The target is a bacterial plasmid stabilization system protein, or possibly one domain of it. Its binding site combines an N-terminal strand with a neighboring helical face, where hydrophobic side chains lie beside arginines.

Target sequence: MLPLSLSRAAVRFLDTLPPRQFRQVARRIIMLMADPRPADAERLRGYEYSRVTVGEYRVIFDIRDDVLCVVAIGERNDDEVYRRLMRR

The starting design is a helical minibinder of 91 residues: EEEEEEEEEFFYLEELEEEAEDAAREVRKLLKRNDLDKETKKELKKLYEAVKSALELVKRLRRGGAGGDAIETLKSFVRFIARLVKEFLNE

Structure prediction before any mutation:
């Protein structure tokens, strides 16, 4: 199981979630730590990042030095997650 | 100023190890309950693996020294674990 790194943006987004939604997203992140290349992960075109969908949310991540790096978390339907990556 | 930052870093790693050990203890207690459904028990076992990974990272950083990036990684990891354990306790 890989250790986890959360970006500041990912932490801020998780802090906005009510308990039920936090558990939903956190559960998927734990699963990614155990299986970092799940069958439903999509590689983002033009980037080295991968994406998984969790209900109404998306988790953007990569694997760096055997660490699961969650670079962004956001809502599925408005590309907000991509906009956060671009603003870095 | 440099000595103060090093003392805070050392104290902070000790606190993070204690948080991770406390989380491990709580998850072990939860795993001993007989009223857990199978899915919850599977989730708790995965959480326990995550806690052990956090403990290993803390111990490596305390033995071998750490850069600021490794400490931030550990901080986010331990805080995420602690919050998730609290959410399980509130169920």
């Amino acid at each position: 199981m890989l250790p986890l790194s959360l970006s500041r943006a990912a932490v801020r987004f998780l802090d906005t979630l009510p308990p039920r939604q936090f558990r939903q997203v956190a559960r998927r992140i734990i699963m990614l730590m155990a299986d970092p290349r799940p069958a439903d992960a999509e590689r983002l075109r033009g980037y080295e990042y991968s994406r998984v969908t969790v209900g109404e949310y998306r988790v953007i991540f990569d694997i760096r030095d055997d660490v699961l790096c969650v670079v962004a978390i956001g809502e599925r339907n408005d590309d907000e997650v991509y906009r956060r990556l671009m603003r870095r | 100023e440099e000595e103060e930052e090093e003392e805070e870093e050392f104290f902070y790693l000790e606190e993070l190890e204690e948080e991770a050990e406390d989380a491990a203890r709580e998850v072990r207690k939860l795993l001993k309950r007989n009223d857990l459904d199978k899915e919850t028990k599977k989730e708790l076992k995965k959480l326990y693996e995550a806690v052990k990974s956090a403990l290993e990272l803390v111990k490596r950083l305390r033995r071998g020294g750490a850069g600021g990036d490794a400490i931030e990684t550990l901080k986010s990891f331990v805080r995420f674990i602690a919050r998730l354990v609290k959410e399980f306790l509130n169920e």

All structures here are modeled, so every effect on binding is a prediction rather than a measurement. Each mutant is made from and compared with the template, the best design so far.

## Glu39 and Glu43

The first mutant changes the binder's glutamates 39 and 43 to glutamine. In its second helix, Glu43 forms a salt bridge with target Arg27, while Glu39 has no steady partner. Predicted binding moves sharply downward. No reliable pose emerges, perhaps because neutral amides cannot balance the arginine's charge.

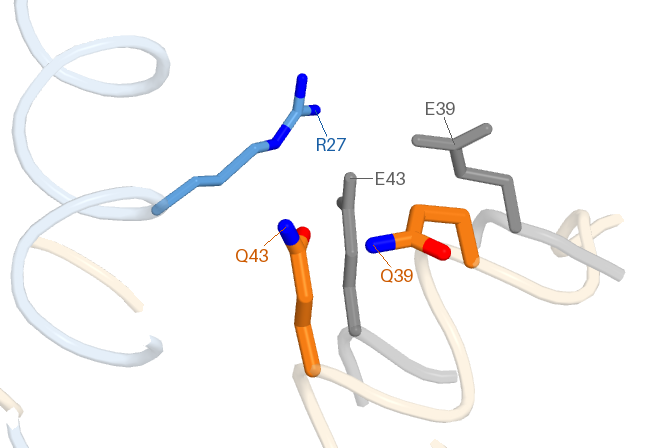
Glutamate 39 and glutamate 43 to glutamine near target Arg27, with old side chains gray, new ones orange and target residues blue. Here and below, any dashes link polar atoms that lie close in one sampled model; the text follows the consensus of the predictions, so the two can differ.

## Phe80 and Glu91

The swaps are phenylalanine 80 to tyrosine and glutamate 91 to lysine. Phe80, in the third helix, nestles among target Leu4, Leu6, Phe22, Ala26, Ile29 and Ile30; terminal Glu91 pairs with target Arg23. Were the binder to take both, the predicted result would be a large loss, with placement uncertain. A buried hydroxyl or a positive charge facing arginine could be responsible.

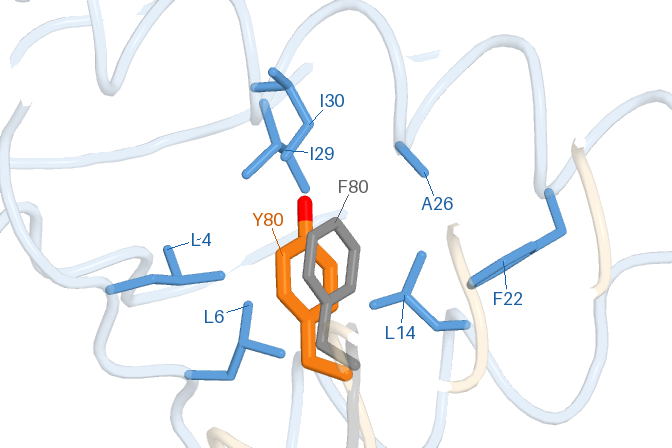
Phenylalanine 80 to tyrosine, laid onto the template's pose, among target Leu4, Leu6, Phe22 and Ile30.

## Glu87 and Glu91

This mutant takes glutamate 87 to aspartate and glutamate 91 to alanine. Both originals pair with target Arg23, and Glu87 also rests against target Pro19 and Phe22. Together the swaps severely impair modeled binding. No dependable pose remains; shortening one acid and removing the other may leave Arg23 poorly matched.

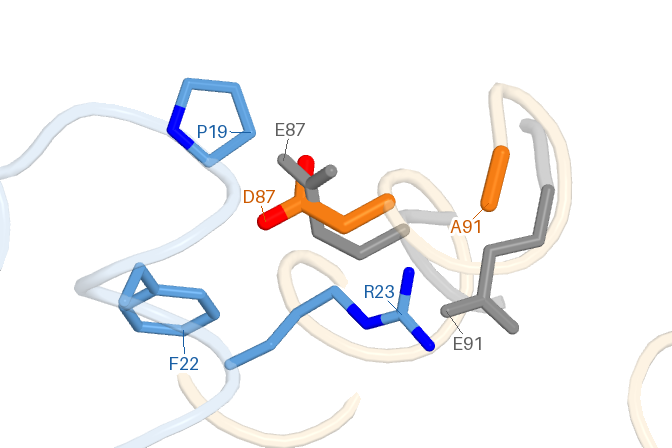
Glutamate 87 to aspartate and glutamate 91 to alanine, with target Pro19, Phe22 and Arg23.

## Glu43

Changing glutamate 43 to aspartate shortens the partner of target Arg27. The predicted consequence for complex formation is a gain, and this mutant becomes the template. Packing and salt bridge both persist, so the contacts do not explain the gain, though a shorter side chain may cost less to immobilize.

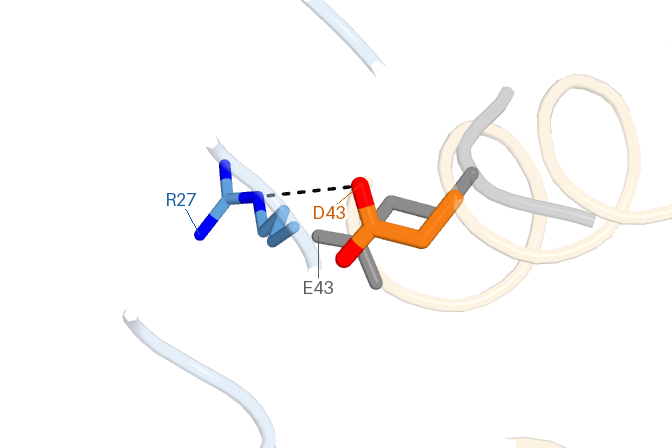
Glutamate 43 to aspartate beside target Arg27.

## Leu84

Leucine 84 to phenylalanine enlarges a side chain touching target Phe22, Arg23 and Ala26. After the swap, the binder shows lower predicted affinity than the template. The ring meets target Ala26 and Ile30 instead, and binder Phe77 loses target Pro3, suggesting that the bulk disturbs the fit.

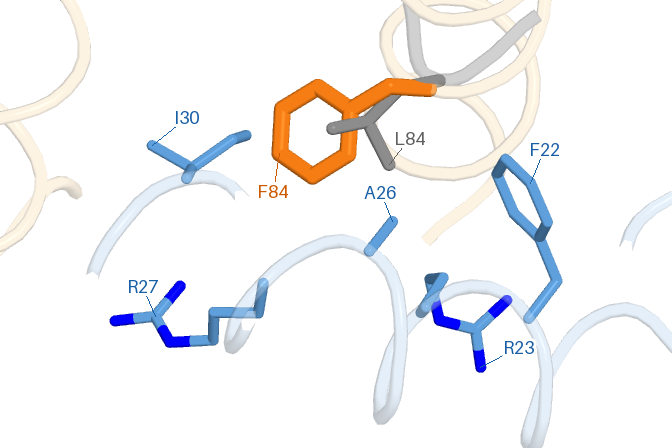
Leucine 84 to phenylalanine near target Phe22, Arg23, Ala26 and Ile30.

## Phe80 and Leu84

Phenylalanine 80 to aspartate accompanies leucine 84 to phenylalanine, altering two neighbors on the target's hydrophobic patch. Predicted binding falls steeply, and no trustworthy pose is found. Since Phe84 alone costs less, the extra damage probably comes from replacing a buried ring with a charge.

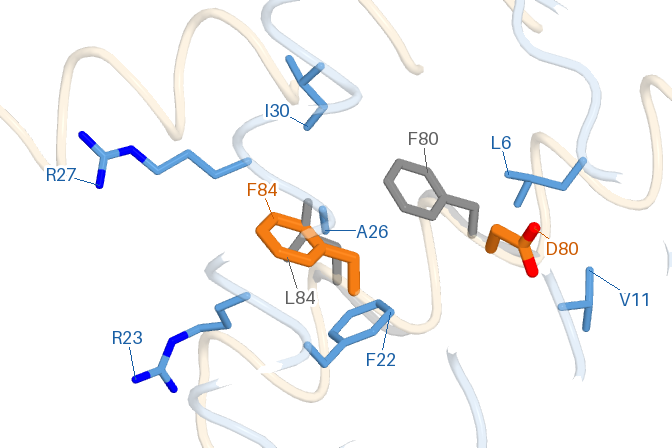
Phenylalanine 80 to aspartate and leucine 84 to phenylalanine, laid onto the template's pose, near target Leu6, Phe22 and Ile30.

## Lys41

Lysine 41 has no lasting contact with the target. Were it changed to tyrosine, predicted binding would stay about the same. The tyrosine finds no partner either, and the template stands.

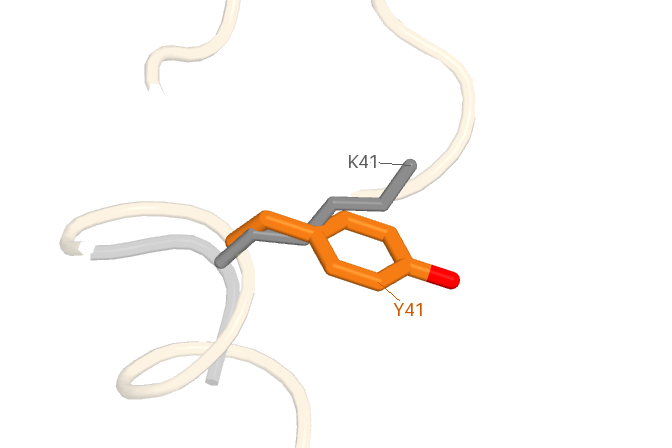
Lysine 41 to tyrosine, with no target residue close enough to draw.

## Glu87

Glutamate 87 to alanine trims a side chain that in this template lies against target Pro19, Phe22 and Arg23 without a salt bridge. The swap has little effect on modeled binding and is not kept. Alanine touches only Arg23, and binder Ser76 stops packing against target Leu6. The acid appears dispensable here.

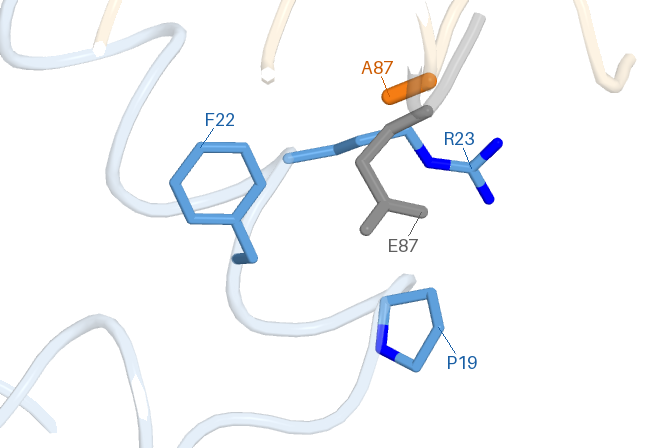
Glutamate 87 to alanine beside target Pro19, Phe22 and Arg23.

## Ser76 and Phe77

The swaps are serine 76 to phenylalanine and phenylalanine 77 to arginine. Ser76 hydrogen-bonds to the backbone of target Leu6, while Phe77 covers target Pro3, Leu4 and Met33. The predicted consequence is a heavy loss, without a credible pose. Crowding the strand and putting charge on a nonpolar surface are both plausible causes.

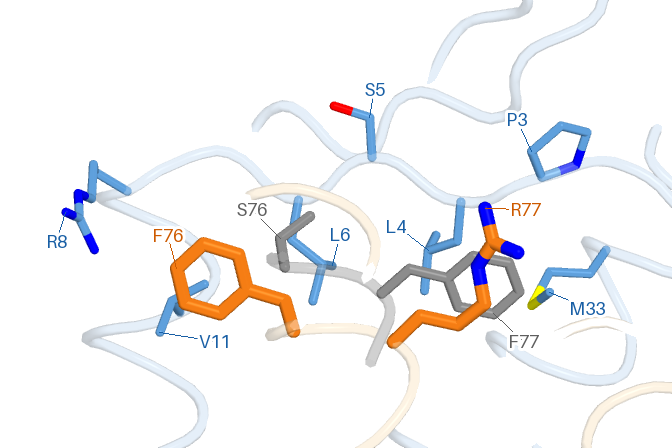
Serine 76 to phenylalanine and phenylalanine 77 to arginine near target Pro3, Leu4, Leu6 and Met33.

## Ala50 and Ser53

This mutant changes alanine 50 and serine 53 to valine. In the second helix, Ala50 only grazes target Met1 and Met33, and Ser53 hydrogen-bonds to the backbone of Met1. The binder shows a large gain in predicted affinity, making this the template.

Val50 now packs against target Met1, Ile30 and Met33, and Val53 against target Met1 and Pro3. Filling this nonpolar space probably outweighs the lost hydrogen bond, though the two contributions cannot be separated. Elsewhere, binder Arg79 gains target Val11, while binder Arg83 loses its salt bridge to target Asp15.

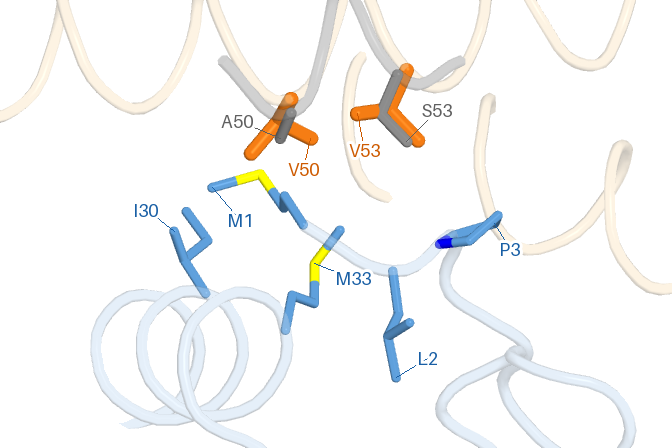
Alanine 50 and serine 53 to valine near target Met1, Pro3, Ile30 and Met33.

## Phe77 and Glu87

Phenylalanine 77 to methionine is paired with glutamate 87 to leucine. Phe77 touches target Pro3, Leu4 and Met33; Glu87 touches target Pro19, Phe22 and Arg23. Predicted binding moves upward, and both swaps enter the template.

Met77 keeps Pro3 and Leu4, and Leu87 keeps the glutamate's neighbors, whose nonpolar parts may suit it better. Binder Thr40 gains a hydrogen bond and Asp43 a salt bridge to target Arg23, while binder Ser76 replaces Thr73 against target Ser5. Neither swap can be credited alone.

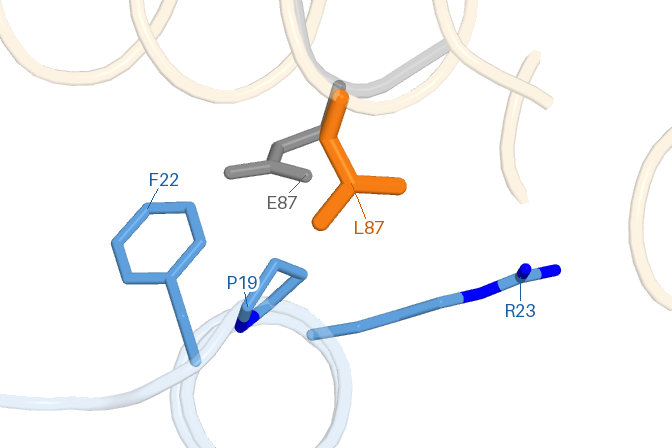
Glutamate 87 to leucine against target Pro19, Phe22 and Arg23.

## Thr73 and Phe88

The swaps are threonine 73 to valine and phenylalanine 88 to lysine. Thr73 brushes target Pro3, Leu4, Ser5 and Val67; Phe88 leans on target Arg23. Were the binder to adopt them, predicted binding would weaken. Val73 packs against Val67, but Lys88 scarcely reaches Arg23, which also loses binder Thr40, Asp43 and Leu87. The ring may help position that arginine.

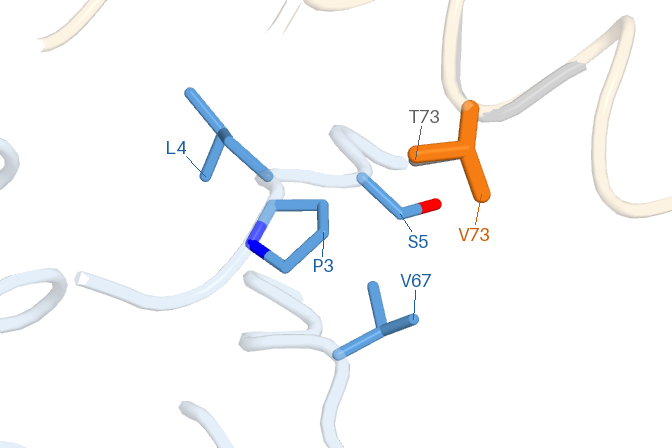
Threonine 73 to valine near target Pro3, Leu4, Ser5 and Val67.

## Lys46 and Asp69

This mutant takes lysine 46 to leucine and aspartate 69 to glutamine. Lys46 skims target Ile30, and Asp69 has no steady partner. The pair leaves modeled binding essentially unchanged and is set aside. Gln69 stays unengaged, and Leu46 packs against Ile30, a gain perhaps offset by lost packing of binder Val50 on target Met1 and binder Ser76 on target Leu6.

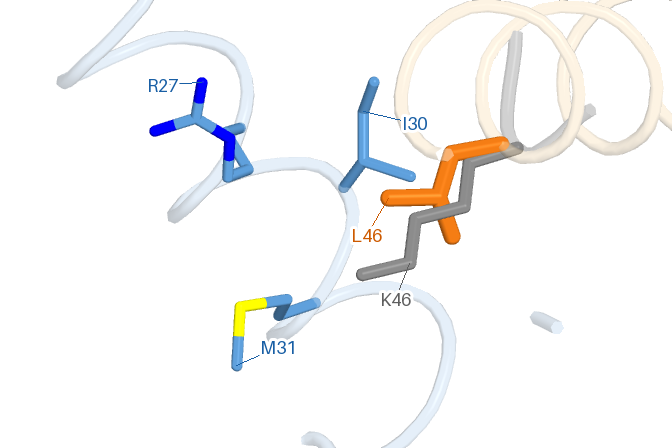
Lysine 46 to leucine near target Arg27, Ile30 and Met31.

## Ser76 and Phe88

Serine 76 to alanine removes the hydroxyl bonded to the backbone of target Leu6, while phenylalanine 88 to leucine replaces the ring on target Arg23. The predicted consequence is a loss. Both replacements still touch those residues, but the hydrogen bond disappears, and binder Phe80 loses Leu6. A looser hold on the strand is one possible reason.

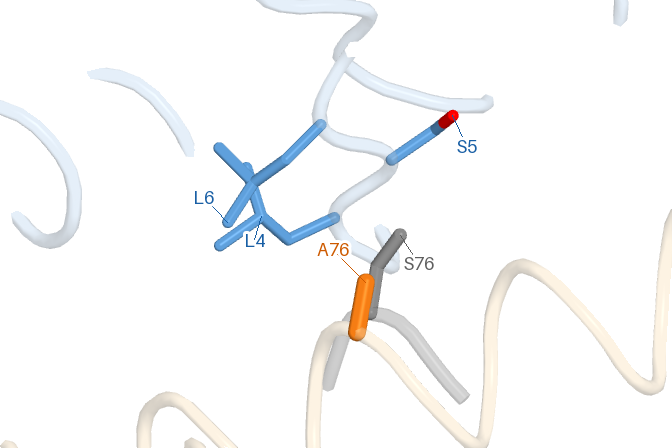
Serine 76 to alanine beside target Leu4, Ser5 and Leu6.

## Glu39 and Leu84

The swaps are glutamate 39 to aspartate and leucine 84 to glutamine. Glu39 now pairs with target Arg27, and Leu84 contacts target Phe22 and Ala26. Afterward, predicted affinity lies far below the template's, with no convincing pose. The shorter acid may fall short, or the amide may suit its nonpolar surroundings poorly.

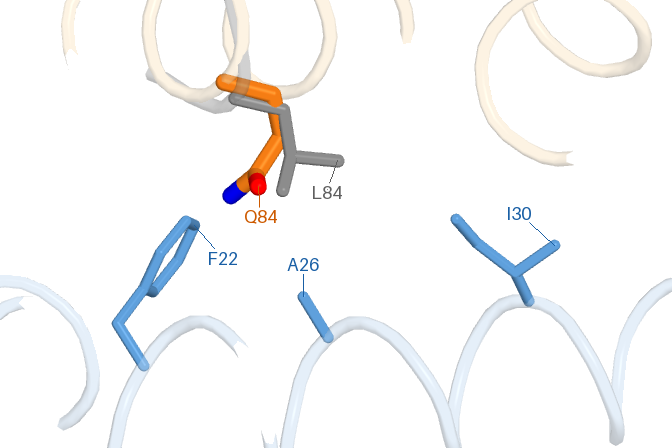
Leucine 84 to glutamine, laid onto the template's pose, near target Phe22, Ala26 and Ile30.

## Asp43 and Phe80

Aspartate 43 to threonine comes with phenylalanine 80 to leucine. Asp43 bridges target Arg23 and Arg27, while Phe80 fills the hydrophobic pocket. Predicted binding drops sharply. Thr43 merely touches Arg27, Leu80 retains only target Phe22 and Ala26, and binder Thr40 loses its hydrogen bond. New packing of binder Lys46 on target Met31 and binder Leu84 on target Arg23 apparently cannot offset the lost charge pairs and underfilled pocket.

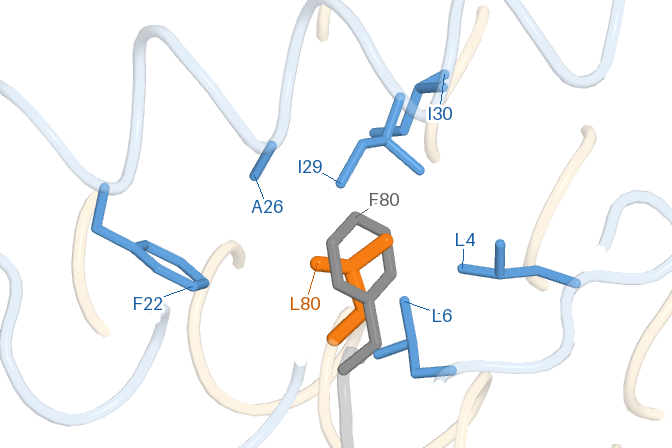
Phenylalanine 80 to leucine among target Leu4, Leu6, Phe22, Ala26, Ile29 and Ile30.

## Met77 and Leu87

The swaps are methionine 77 to glutamine and leucine 87 to glutamate. Met77 covers target Pro3 and Leu4; Leu87 meets target Pro19, Phe22 and Arg23. Were both made, the predicted loss would be large. Gln77 trades packing for a hydrogen bond to Leu4's backbone. Glu87 keeps the same neighbors, but binder Glu39, Thr40 and Asp43 lose polar links to the target's arginines. Earlier templates tolerate Glu87, which casts suspicion on Gln77 without isolating it.

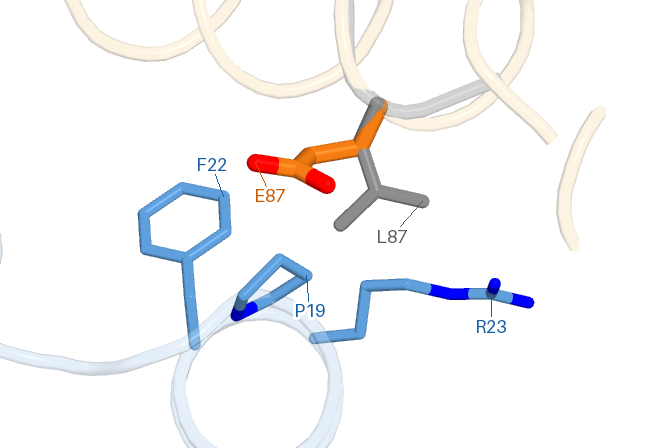
Leucine 87 to glutamate against target Pro19, Phe22 and Arg23.

## What the predictions favor

The best design carries Asp43, Val50, Val53, Met77 and Leu87. Its modeled interface is confident, and its predicted binding far exceeds that of the start.

Final sequence: EEEEEEEEEFFYLEELEEEAEDAAREVRKLLKRNDLDKETKKDLKKLYEVVKVALELVKRLRRGGAGGDAIETLKSMVRFIARLVKLFLNE

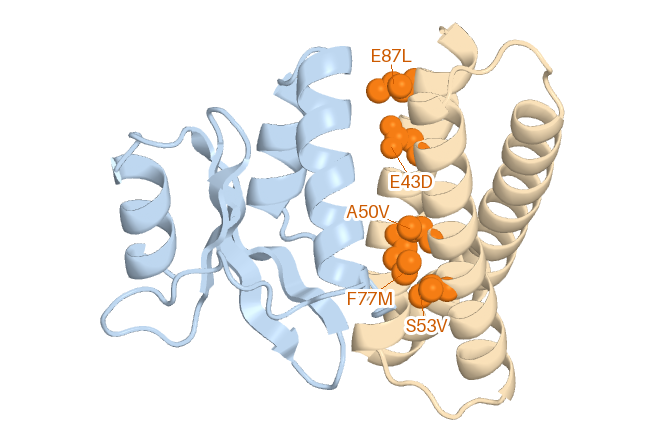
The final complex, with the target pale blue, the binder pale orange and changed side chains as orange spheres.

The predictions favor a hydrophobic center, with binder Phe80 in the pocket, Leu84 beside it and a nonpolar residue at 77. Valines at binder positions 50 and 53 extend this surface toward the target's N-terminus, and leucine suits position 87.

At the rim, the models favor an acid at binder position 43, preferably aspartate, with Glu39 and Glu91 also meeting target Arg27 and Arg23, and Phe88 resting on the latter. Binder Ser76 supplies a small hydrogen-bond donor to the strand. Binder Arg79 and Arg83, never varied, pair with target Asp15 in the final model, and Arg83 also bonds to the backbone of target Leu14 and Leu17.

Although many swaps are tested only in pairs, the predictions argue against polar or charged groups at 77, 80 and 84, a smaller side chain at 80, a bulkier one at 84, and removing the acid at 43.